# Reading the interface between a minibinder and RspR

An arginine sits among leucines and valines on a largely helical surface of our target, RspR, an HTH-type transcriptional repressor from Spirochaetales. What should a three-helix, 79-residue minibinder offer such a site?

Target sequence: MKPGQFLSEQSVCEQLGLSRTPIREAFSKLANEMLVIIYPQVGTCVAPIRQELVQEARYTRWLLECGIIKKVVEQRTEEDVRWLQWSLDCQKDIVASGDSERFLEFDNEFHKKFFEISRMTLTRSLVQGLLVHFDRVRLLYLQDMDWNRTIREHTILLDAIKTYDAETAYKALDVHLGRVLTDMDILSKRYPQYFKA

Starting binder: MSKRHIAYVLYYVAKAIGELLVPDEEVQEEIAEALMDAVKEALKEAKEDPDMTNAEFHNRMWDALMKALAKKIKEYKAR

Every structure and outcome here comes from computation, with nothing measured at the bench. Each mutant builds on the current lead and is compared with it.

## Mutant 1: I17->L

Binder I17, in helix 1, rests against target F27 and L30. In the model, does I17->L tighten or loosen the complex?

Result: It tightens the modelled complex, and we keep it. Leucine retains only the F27 contact, so the contacts alone do not explain the gain.

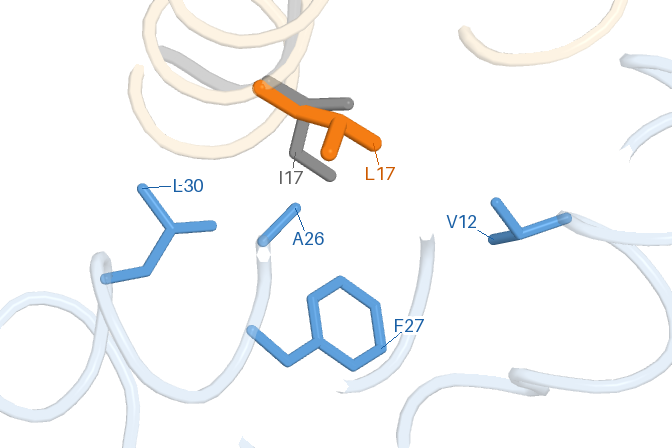
I17->L near target F27 and L30, with the old side chain gray, the new one orange and target residues blue. Dashes in these pictures mark polar contacts in a single prediction; the text counts only contacts that most of the models share.

## Mutant 2: Y8->E/A16->L/E25->R

Binder Y8 hydrogen-bonds to target E101 and touches L139 and L140. Binder A16 grazes target L30 and L35, while binder E25 has no regular partner. Would you expect these edits to help engagement?

Result: No, they should hinder it, so the lead stands. L16 meets target L30, but E8 loses the hydrogen bond and may repel target E101. We cannot single out one edit.

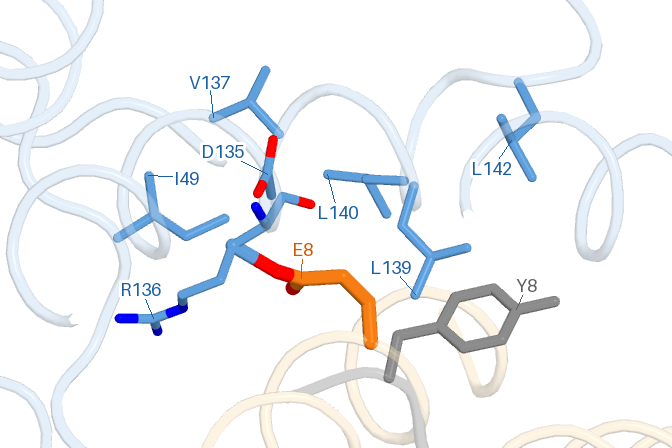
Y8->E near target L139, L140 and L142.

## Mutant 3: K40->N

Binder K40, in helix 2, forms a salt bridge with target D99. With asparagine here, does the binder hold on any differently?

Result: Not really, by prediction, and lysine stays. Asparagine loses the bridge and only brushes target E101, suggesting that this charge pair contributes little.

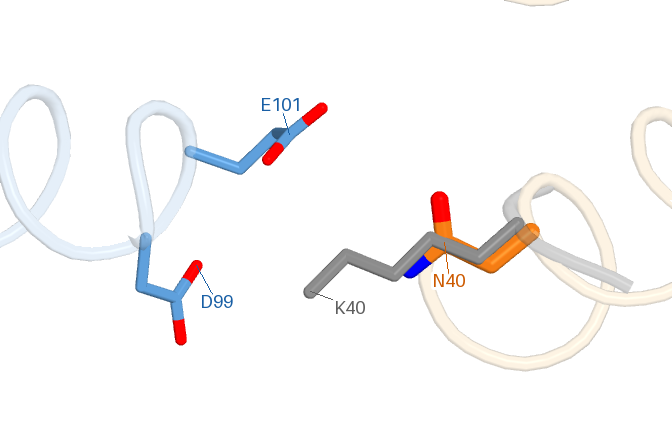
K40->N near target D99 and E101.

## Mutant 4: V9->Q

Binder V9, in helix 1, touches target V46. Is V9->Q likely to reinforce the interaction?

Result: Yes, the predicted gain is large, and this becomes the current lead. Glutamine reaches target I49 and R136, hydrogen-bonding to the arginine, so its added reach probably helps. Elsewhere, binder E25 gains a salt bridge with target K112.

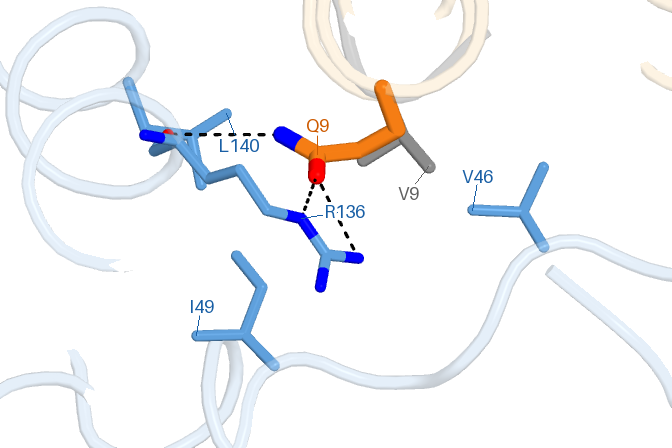
V9->Q near target V46, I49 and R136.

## Mutant 5: R4->D/Q9->M/Y12->M

In helix 1, binder R4 skims target Q143, Q9 bonds to target R136, and Y12 lies against target V132, D135, R136 and L139. Are these edits expected to increase affinity?

Result: No change is expected, and the lead stays. M9 loses the hydrogen bond but adds target V46 and L140, while M12 keeps only target R136 and L139. Gains and losses may cancel.

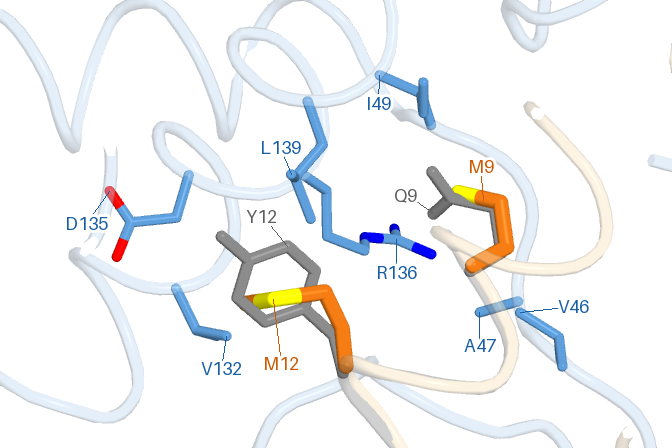
Q9->M/Y12->M near target V46, I49, R136 and L139.

## Mutant 6: H5->E/L20->F

Binder H5 touches target L140; further along helix 1, L20 meets target A26, K29 and L30. Is this pair harmful or helpful?

Result: Roughly neutral in the model, so neither is kept. E5 adds a hydrogen bond to target Y194, and F20 exchanges target L30 for target E25, perhaps an even trade overall.

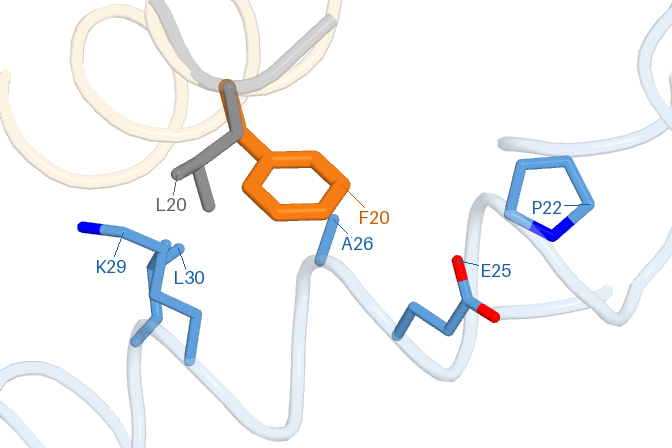
L20->F near target E25, A26, K29 and L30.

## Mutant 7: M1->I/V13->Y/W62->Y

The binder's terminal M1 has no lasting contact. Its V13 sits against target V36 and V46, and its W62, in helix 3, against target L7 and V12. Does the modelled complex tighten or loosen?

Result: It loosens greatly, and the lead stands. Y13 adds target L7, F27 and L30, while binder Y62 and M66 both lose target V12. Tyrosine may crowd the hydrophobic patch at position 13, or be too small at 62; this mutant cannot separate the two.

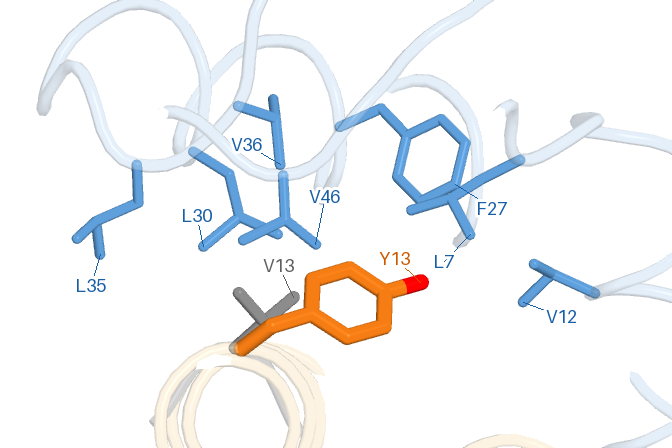
V13->Y near target L7, F27, L30, V36 and V46.

## Mutant 8: A16->R/E33->R

Binder A16, in helix 1, scarcely reaches target L30 and L35, and binder E33, in helix 2, lacks a stable partner. Would you expect two arginines to help engagement?

Result: Yes, they should help, and both carry forward. R16 lies along target L30, L35 and Q128 and forms a salt bridge with target E33. R33 pairs with target E105, despite nearby target R102. Matching these acidic residues plausibly explains the gain.

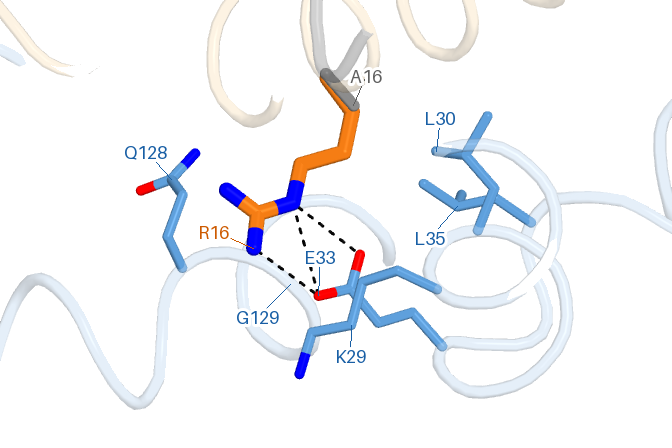
A16->R near target L30, E33, L35 and Q128.

## Mutant 9: Y12->L/E29->K/A70->G

Binder Y12 covers target V132, D135, R136 and L139. Binder E29 faces the like-charged target E109, and binder A70 touches target Q15 and L16. Does this variant hold on any differently?

Result: Yes, it is predicted to hold on better and becomes the current lead. L12 keeps tyrosine's partners, K29 forms a salt bridge with target E109, and G70 makes only faint contact. Turning repulsion into attraction is a likely reason, though no mutant isolates it.

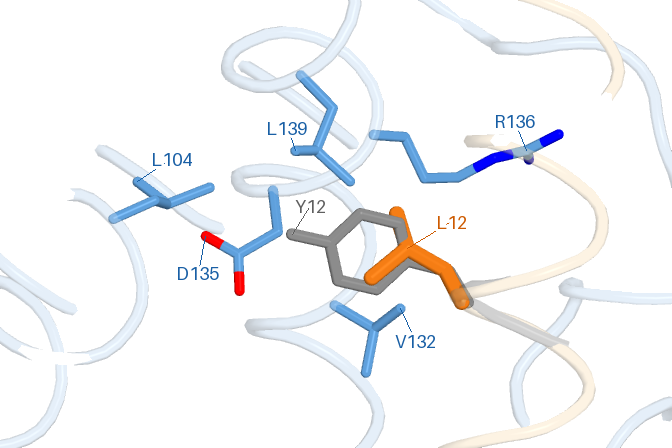
Y12->L near target V132, D135, R136 and L139.

## Mutant 10: K15->N/R33->H/K74->W

Binder K15 and K74 brush target Q128 and Q15 respectively, while binder R33 pairs with target E105. Are these edits likely to reinforce the interaction?

Result: No, it is likely left as is, and so is the lead. H33 hydrogen-bonds to target E105, perhaps compensating for the lost bridge. N15 and W74 find no consistent partner.

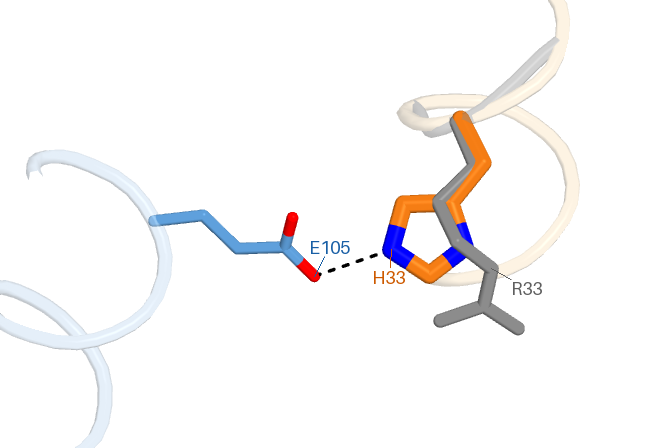
R33->H near target E105.

## Mutant 11: D63->K

Binder D63, in helix 3, hydrogen-bonds to target S11. Is reversing its charge expected to increase affinity?

Result: No change is expected, so aspartate stays. Lysine only skims target S11 and Q15, while binder W62 gains target F27. The lost bond may be minor or offset.

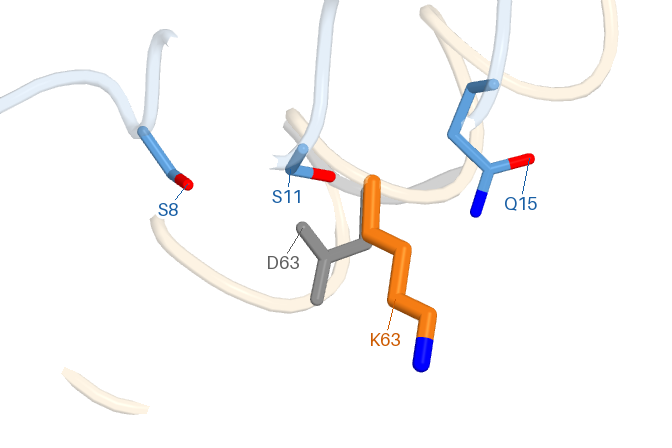
D63->K near target S11 and Q15.

## Mutant 12: K29->R

Binder K29, in helix 2, pairs with target E109. Is arginine here harmful or helpful?

Result: Neither, in the model, and lysine remains. Arginine makes the same salt bridge, suggesting that charge matters more than shape.

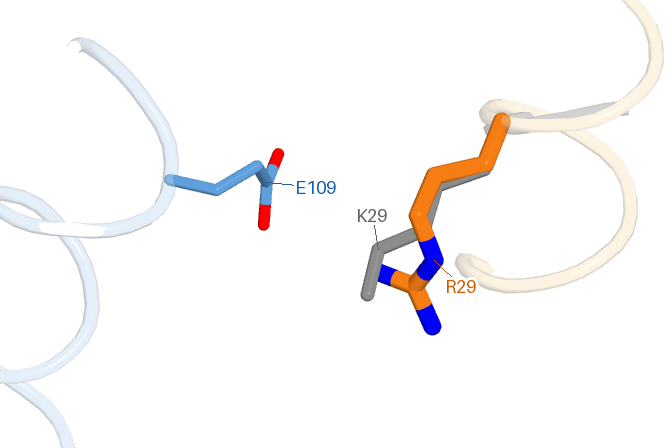
K29->R near target E109.

## Mutant 13: K40->S

Binder K40 still bridges to target D99. Does a small serine tighten or loosen the complex?

Result: Neither; the modelled complex fares about the same, and the lead stands. Serine, apparently too short, makes no lasting contact.

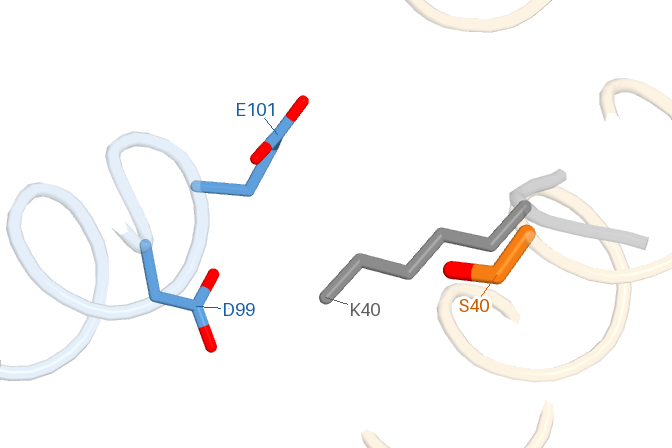
K40->S near target D99 and E101.

## Mutant 14: E19->T

Binder E19, in helix 1, lightly touches target Q128. Would you expect threonine to help engagement?

Result: No, predicted engagement seems unaffected, and glutamate stays. Threonine makes equally faint contact, so this position is probably peripheral.

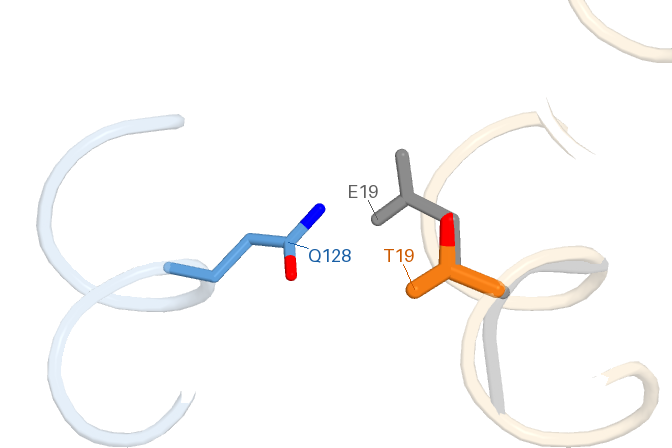
E19->T near target Q128.

## Mutant 15: K40->T

Now branched threonine replaces binder K40, the partner of target D99. Does the binder hold on any differently?

Result: Not really, by prediction, so we keep lysine. The bridge disappears, as does some packing at binder Q9 and L12. As with asparagine and serine, the bridge seems dispensable.

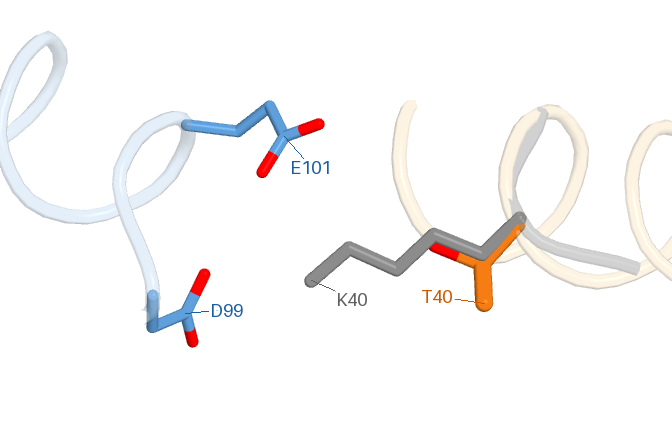
K40->T near target D99 and E101.

## What does this target want?

The best design is mutant 9, carrying V9->Q/Y12->L/A16->R/I17->L/E29->K/E33->R/A70->G. It is predicted to bind far better than the start, with a confidently modelled interface.

Final sequence: MSKRHIAYQLYLVAKRLGELLVPDEEVQKEIARALMDAVKEALKEAKEDPDMTNAEFHNRMWDALMKALGKKIKEYKAR

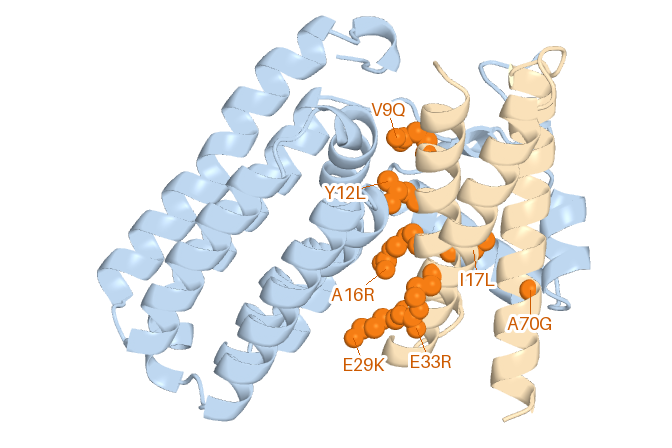
The final complex, with the target pale blue, the binder pale orange and side chains that differ from the start as orange spheres.

Along binder helix 1, the predictions favor a side chain at 9 long enough to reach target I49 and R136, with glutamine the clearest case. Aliphatic residues at 12, 13 and 17 supply hydrophobic contact, and arginine at 16 reaches target E33. In helix 2, they favor positive or hydrogen-bonding partners for target E109 and E105 at positions 29 and 33, although that evidence comes largely from grouped edits.

Binder positions 19, 40 and 63 tolerate the replacements tried. The predictions favor keeping Y8 and W62, and avoiding an acid at 8 or a bulky ring at 13, though none of those edits is tested alone.